# An Antibody Fv on a SWIM Zinc Finger Protein: Pairing Side Chains with an Arginine-Rich Strand Surface

An exposed arginine with an aspartate right beside it is the most distinctive feature of this site: a long positive side chain next to a negative one, on strands that also carry valines, a threonine and a glutamate. The target is a SWIM zinc finger family protein from Chloroflexota, and the binder is an antibody Fv. The structures are predicted, and the binding verdicts are computed from their interfaces; nothing here is measured.

Target sequence: MLREMTVSNRAHDLAAFMPIVRRAMRGLVDVRAGGYVVEETIPGTFRVVNAHTGRDYAVQYYERAGIWTCDCPDFRHRHLPLCKHIVMVWSSGLVNDEGVPRSCEPPF

Starting design, heavy and light chains: VH: EVQLQQSGAELVKPGASVKLSCTASGFPNNNYFLHWVKQRPEQGLEWIGRIVTASGNTKYDPKFQGKATITADTSSNTAYLQLSSLTSEDTAVYYCARGLSFSYWGQGTTLTVSS VL: DIVLTQSQKFMSTSVGDRVSVTCKASQNVEKYFAWYQQKPGQSPKALIYSITIRLSGVPDRFTGSGSGTDFTLTISNVQSEDLAEYFCQQNNNLPPTFGGGTKLEIK

The two are predicted to dock like this:
């Protein structure tokens, strides 16, 4: 079901990626500047914490579906596959090159 | 295994300074909140301050500004708490803790300030 | 500073019982509320964060509940190893503050 929709929407996926690329750039810069801290609290569950305010957004990995979600307004209301908080989690060292949390990797 | 290892017990004279350390090992990342917490039997747990280890950004309880200085060395995964102008009120166990919700704690360092 | 009040300093119970440790905040702390366990001679151990979420390795007999200013840690089927002091904590406002603690004795 998801694969069929993803394949059929390739042109829309490409057009939607510019906001995602822009958010990825901001997310990477923010993490490097120390404005955010990424923390995995239990396997697959992350907090992206604004170091200045102490507020956080919850980022969740769903292993069965292989998808990432965030409870931030931008992710919830824009229906994009990514937000800057998810990108920050991916850039944190807690996620492998395949987009899987290291805590959720197979034992072999 | 993940671990926060703190430096050994200290016995110091009033007026001196001391620098306590907390070394992280086994964690997959090097940018995190690292907190320092003071514990005395009658006073309970008191947050001193914390550092964001990659940036060096710190925040302190106002009660400890001027008393405490928190630093970190990312190359050694070690955070430090320096306490100055020591008095008997500084006699306590000092803990380091990692994460916004203090998910991991060191074993504690006993500091005794005695003339 | 947000004051966290644990009105019971000591509680005594028996193995198999159900006990509740309460904590009251002087103002709303939203989701930024946690519980810690400190066994005699040991450092604190995180049990629960965001009011209800257990950390890995924490037995499911430990349950957090509450909202706003009133919070409860419930221990069902108490075990002898639950002999400890329990602290609440808020991190909604700087500085983070802890409750005064509740010592649980097991008969």

Numbering runs sequentially along each chain. The arginine is the target's R55, and its neighbor is D56. In the starting design, the light chain covers this pair: E30 and N92 reach R55, K31 forms a salt bridge with D56, and Y32 touches both. The heavy chain covers the rest. F33 packs on the target's V37, V49 and A51, L100 packs on R47 and V49, and P28 and N29 rest on L94.

## Heavy N57R / light Y32Q

This mutant is far less likely to bind than the parent, by the model. Light Y32, in CDR-L1, packs on the target's R55 and hydrogen-bonds to D56, both to its side chain and to its backbone. Heavy N57, in CDR-H2, has no steady partner. After the edits, neither new side chain has a position the prediction can be trusted on. Glutamine is polar but has no aromatic ring to lay against R55, which may matter here, though the arginine at 57 could share the blame.

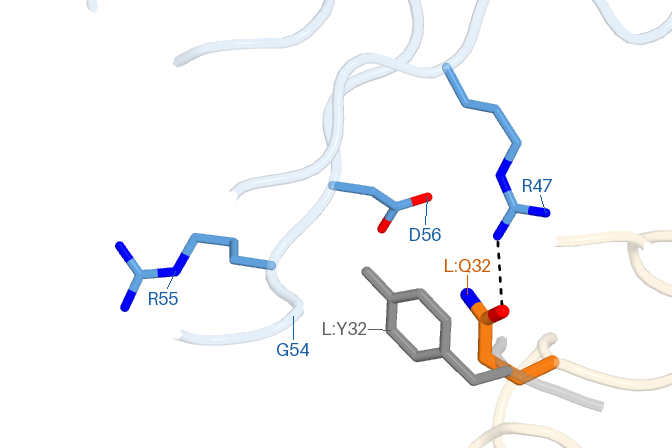
Light Y32Q beside the target's R47, G54, R55 and D56, with the old side chain gray, the new one orange and the target's residues blue. Each close-up shows one of several predicted models, with close polar atoms joined by dashes; the text follows the consensus of the predictions, so the two can differ.

## Heavy F33V / heavy G99L

By the model, this pair also makes binding far less likely. Heavy F33, in CDR-H1, fills a greasy patch formed by the target's V37, V49 and A51, while G99, in CDR-H3, only grazes E39. Neither replacement settles into a reliable position. Valine is hydrophobic but much smaller than phenylalanine, and leucine adds bulk where glycine has no side chain. Either change could plausibly do the harm, and the pair does not separate them.

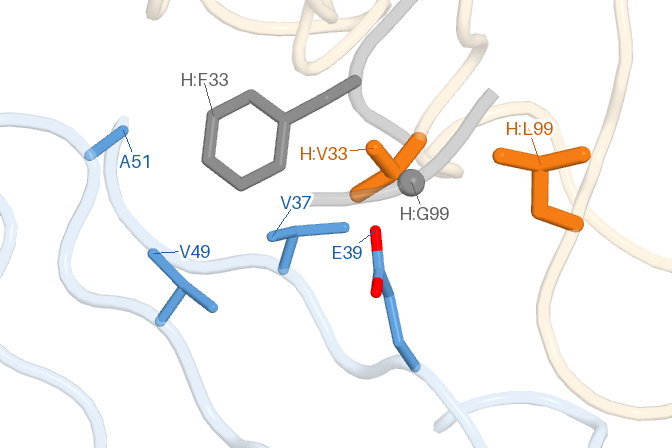
Heavy F33V and G99L near the target's V37, E39, V49 and A51.

## Heavy L100M / light N92Y

This mutant is more likely to bind, by the model, and becomes the parent. In CDR-H3, M100 keeps everything L100 had: a backbone hydrogen bond to the target's E39 and packing on R47 and V49. In CDR-L3, N92 gives R55 a side-chain hydrogen bond; Y92 instead packs on R55 and bonds to it through its own backbone. Light E30 loses its salt bridge with R55, while K31 gains a hydrogen bond to the backbone of D56. An aromatic ring against an arginine is a favorable pairing, so Y92 is a reasonable source of the gain, though not a proven one.

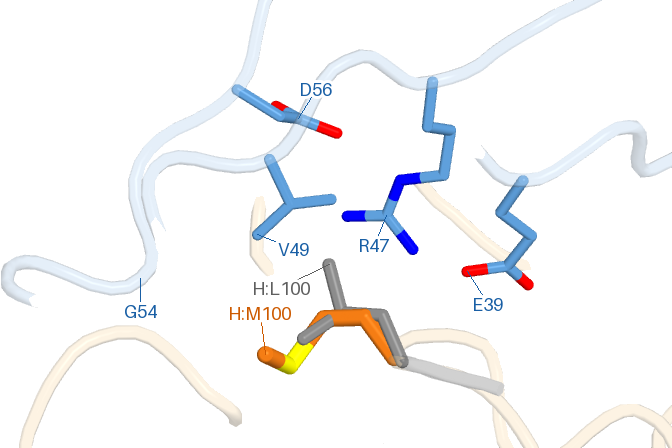
Heavy L100M with the target's E39, R47, V49, G54 and D56.

## Heavy Y32F / heavy M100L

The model finds this mutant about as likely to bind as the parent, which stays in place. Heavy F32, in CDR-H1, brushes the target's V37 just as Y32 does, so the lost hydroxyl changes no listed contact. L100 keeps the contacts of M100 and adds packing on D56. Leucine and methionine are both hydrophobic and similar in size, which fits the even result and makes light Y92 the likelier source of the earlier gain.

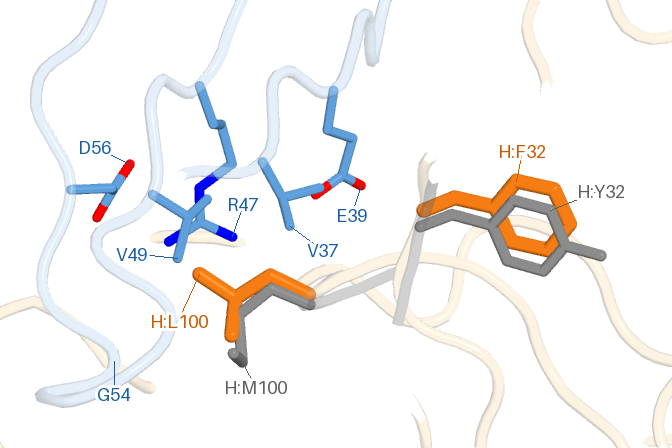
Heavy M100L and Y32F around the target's V37, E39, R47, V49, G54 and D56.

## Heavy G99V / light Y32W

Binding becomes far less likely with these edits, by the model. Again neither new side chain is placed with confidence, so the contacts say little. Tryptophan keeps an aromatic surface for the target's R55 but lacks tyrosine's hydroxyl, which may weaken the link to D56. Valine, like leucine before it, puts a side chain where G99 has none. Both positions now have two poor results, always in company with another edit.

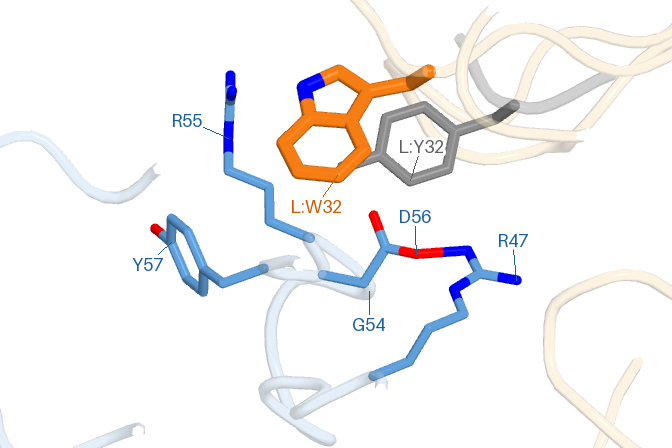
Light Y32W beside the target's R47, G54, R55, D56 and Y57.

## Heavy Y32M / heavy M100D

This mutant and the parent are about equally likely to bind, by the model, and the parent is kept. Heavy M32 now packs on the target's V37 and E39, more than Y32 managed. D100 holds the contacts of M100 and adds a salt bridge with R47, while light K31 loses its hydrogen bond to the backbone of D56. The opposite charges of D100 and R47 suit each other, yet the added contacts bring no predicted advantage.

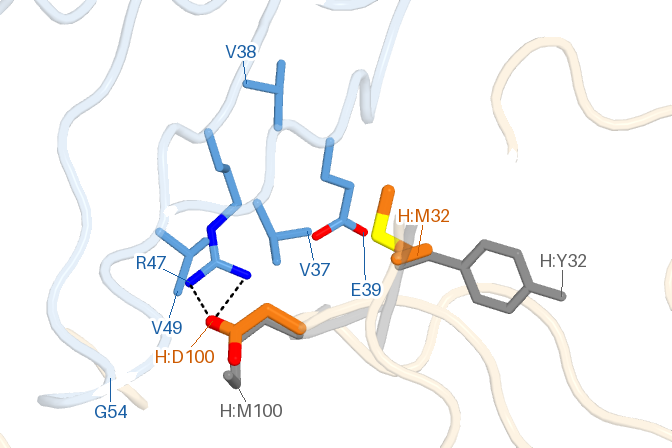
Heavy M100D and Y32M with the target's V37, V38, E39, R47, V49 and G54.

## Heavy S101T / light S50V

By the model, this mutant is far less likely to bind. In the parent, heavy S101 makes a backbone hydrogen bond to the target's E39 and side-chain hydrogen bonds to E39 and R47. T101 keeps only a side-chain bond to E39. Light V50, in CDR-L2, loses the faint touch S50 had on R47. Heavy M100 gains packing on D56, which does not rescue the mutant. Threonine keeps the hydroxyl but is bulkier, and position 101 may have little room for the extra size.

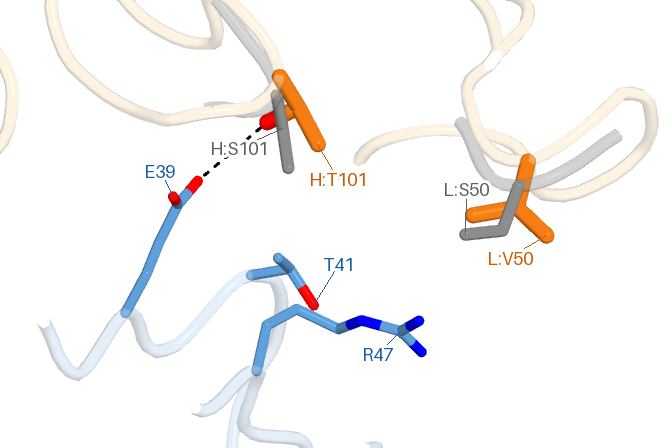
Heavy S101T and light S50V near the target's E39, T41 and R47.

## Light Y32D / light N93R

Here too the model makes binding far less likely. D32 gains a salt bridge with the target's R47 but places its negative charge close to D56, where Y32 had hydrogen-bonded. R93 finds no steady partner. Around them, light K31 loses both its contacts with D56, and Y92 loses its backbone bond to R55, while heavy N31 gains a bond to the backbone of Y36. Repulsion between D32 and D56 is a likely part of the trouble.

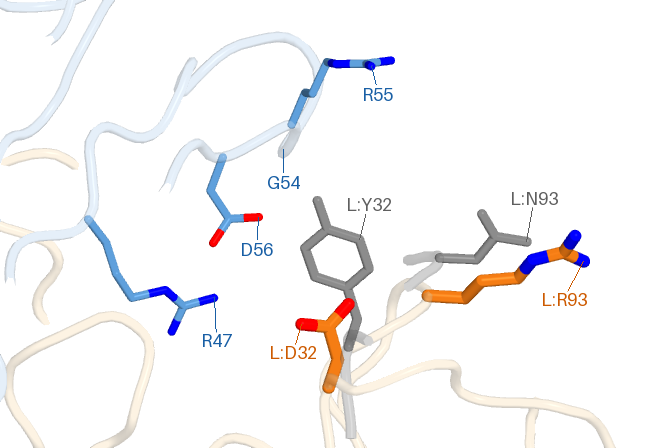
Light Y32D and N93R around the target's R47, G54, R55 and D56.

## Heavy M100E / light N91E

This mutant is less likely to bind, by the model, though the drop is not among the largest. Heavy E100 keeps the backbone bond to the target's E39 and the packing on R47 and V49. Light E91, in CDR-L3, trades a graze on R55 for a salt bridge with R47. Light K31 and Y32 each lose a hydrogen bond to D56. The contacts do not clearly explain the decline, but they do show that a new salt bridge is no guarantee of a better prediction.

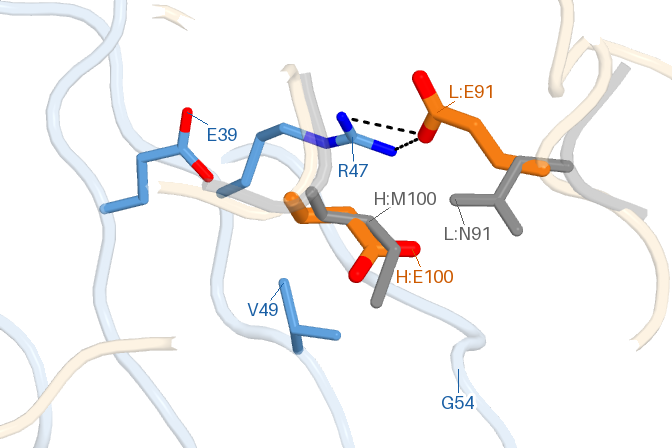
Heavy M100E and light N91E with the target's E39, R47, V49 and G54.

## Heavy S101Q / light S50F

These edits leave the mutant far less likely to bind, by the model. The hydrogen bonds of S101 to the target's E39 and R47 give way to a glutamine with no dependable position, and F50 is equally unsettled. Glutamine is polar like serine but considerably larger, so size is again a plausible problem at 101. Light position 50 changes alongside it both times, so the two remain entangled.

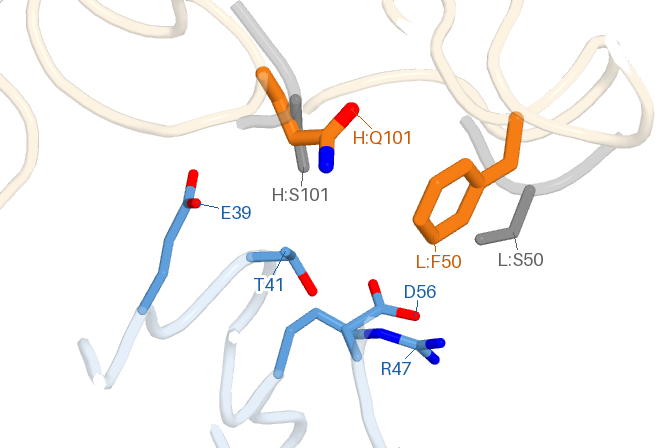
Heavy S101Q and light S50F near the target's E39, T41, R47 and D56.

## Heavy M100N / heavy S103L

This mutant is more likely to bind, by the model, and becomes the new parent. N100 keeps the backbone bond to the target's E39 and the packing on V49 but gives up R47. At 103, also in CDR-H3, serine's hydrogen bond to E39 is replaced by leucine's packing on T41. Light Y32 loses its bond to the side chain of D56 and keeps the one to its backbone. Leucine's larger hydrophobic surface against T41 may help, but the two edits arrive together.

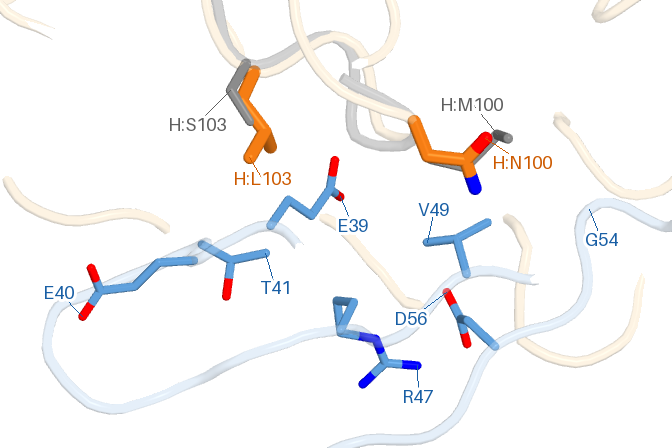
Heavy M100N and S103L with the target's E39, E40, T41, R47, V49, G54 and D56.

## Heavy N57E / light L55M

By the model, nothing much changes: the mutant is about as likely to bind, and the parent stays. Heavy E57 merely grazes the target's A51, where N57 had no steady contact. Light M55, in CDR-L2, skims T41 and I42 as L55 does. Both positions sit at the margin of the interface, which fits the flat result.

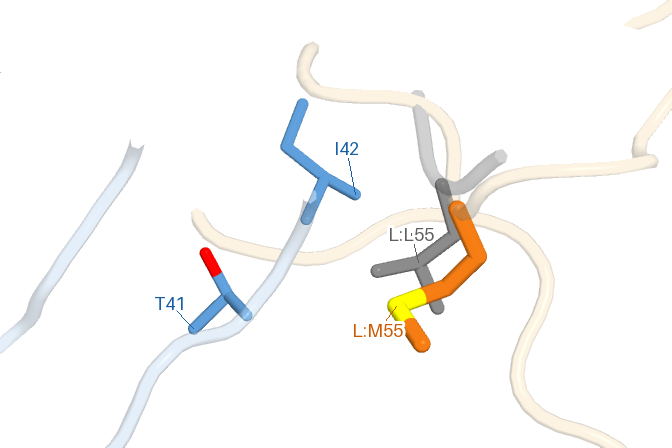
Light L55M beside the target's T41 and I42.

## Heavy N29T / light L55M

This mutant is less likely to bind, by the model. Heavy T29 still packs on the target's L94, and light M55 still only skims T41 and I42. Elsewhere, heavy V52 loses its packing on V37, while new polar contacts appear: heavy N100 to the backbone of G54, light K31 to D71 and light S50 to R47. L55M has just appeared in a mutant that held level, so suspicion falls on N29T, but its own contact gives no reason.

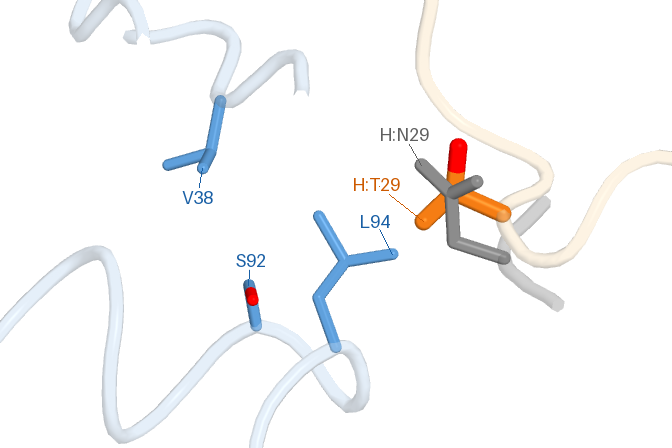
Heavy N29T near the target's V38, S92 and L94.

## Heavy N100L / heavy L103K

The model rates this mutant far less likely to bind. L100 keeps its backbone bond to the target's E39 and packs on both R47 and V49. K103 exchanges leucine's packing on T41 for a hydrogen bond to that residue's backbone, and light Y32 regains its bond to the side chain of D56. Leucine at 100 was tolerated earlier, so the charged lysine in place of a hydrophobic side chain is the likelier problem, though residue 103 was then a serine.

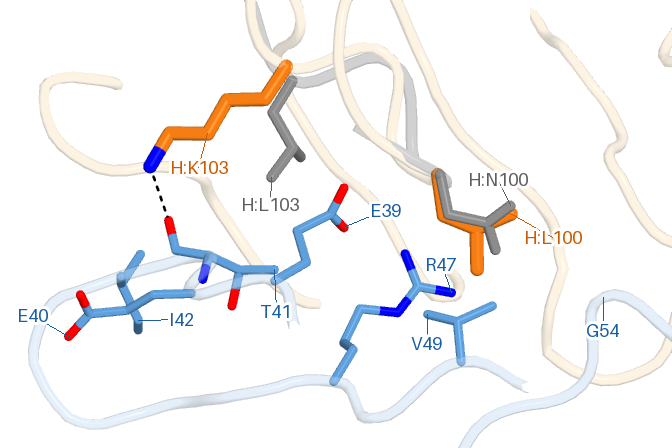
Heavy N100L and L103K around the target's E39, E40, T41, I42, R47, V49 and G54.

## Light Y49W / light Y92D

By the model, binding is far less likely with this pair. Light Y49, a framework residue, packs on the target's T41 and hydrogen-bonds to it; W49 packs on T41 and R47 but loses the hydrogen bond, having no hydroxyl. D92 forms a salt bridge with R55 in place of tyrosine's packing and backbone bond. Charge alone may not replace the aromatic contact, but the two losses cannot be told apart.

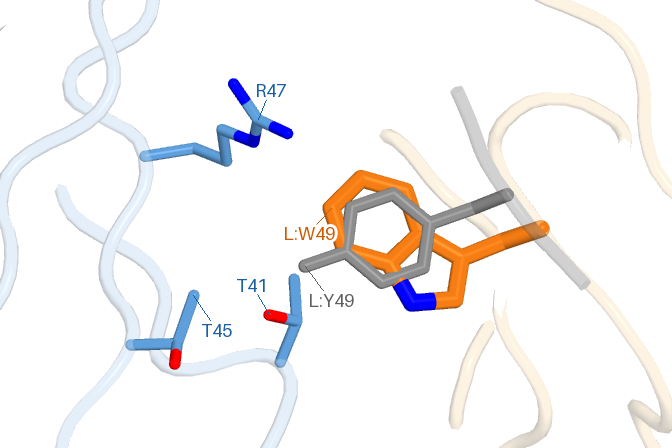
Light Y49W with the target's T41, T45 and R47.

## The Final Design

The parent left standing differs from the start by heavy L100N, heavy S103L and light N92Y. It is more likely to bind than the starting design, by the model, and its predicted interface carries moderate confidence.

Final design, heavy and light chains: VH: EVQLQQSGAELVKPGASVKLSCTASGFPNNNYFLHWVKQRPEQGLEWIGRIVTASGNTKYDPKFQGKATITADTSSNTAYLQLSSLTSEDTAVYYCARGNSFLYWGQGTTLTVSS VL: DIVLTQSQKFMSTSVGDRVSVTCKASQNVEKYFAWYQQKPGQSPKALIYSITIRLSGVPDRFTGSGSGTDFTLTISNVQSEDLAEYFCQQNYNLPPTFGGGTKLEIK

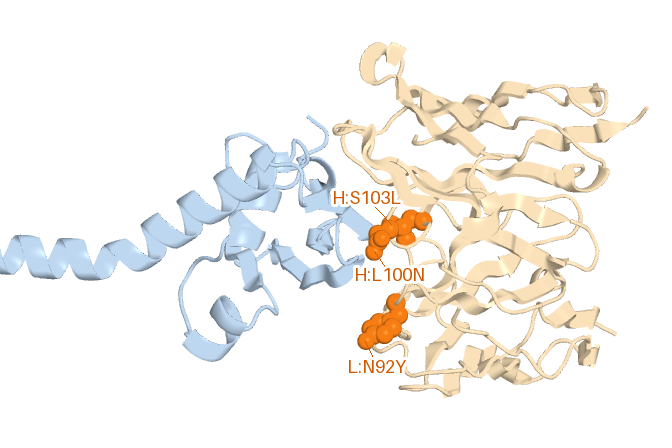
The whole final complex, target pale blue and binder pale orange, with the side chains that differ from the start as orange spheres.

## What This Target Wants from a Binder

The predictions favor aromatic side chains on the light chain around the target's R55 and D56. Tyrosine at light 32 offers both a ring and a hydroxyl, and glutamine, tryptophan and aspartate all fare far worse there, each alongside another edit. Tyrosine at light 92 also looks favorable, while aspartate, tried together with Y49W, does not.

On the heavy chain, they favor keeping F33 over the patch of V37, V49 and A51, glycine at 99 and the small, polar serine at 101, although every test of these comes with a second edit. Position 100 is forgiving: its backbone bond to E39 survives every side chain tried. At 103, leucine against T41 looks better than lysine. N29 is probably best left alone, for reasons the contacts do not show.

What to avoid is bulk at heavy 99 and 101, negative charge near D56, and trust in a salt bridge for its own sake. New ones to R47 or R55 appear in several mutants, and none of those is predicted to improve on its parent.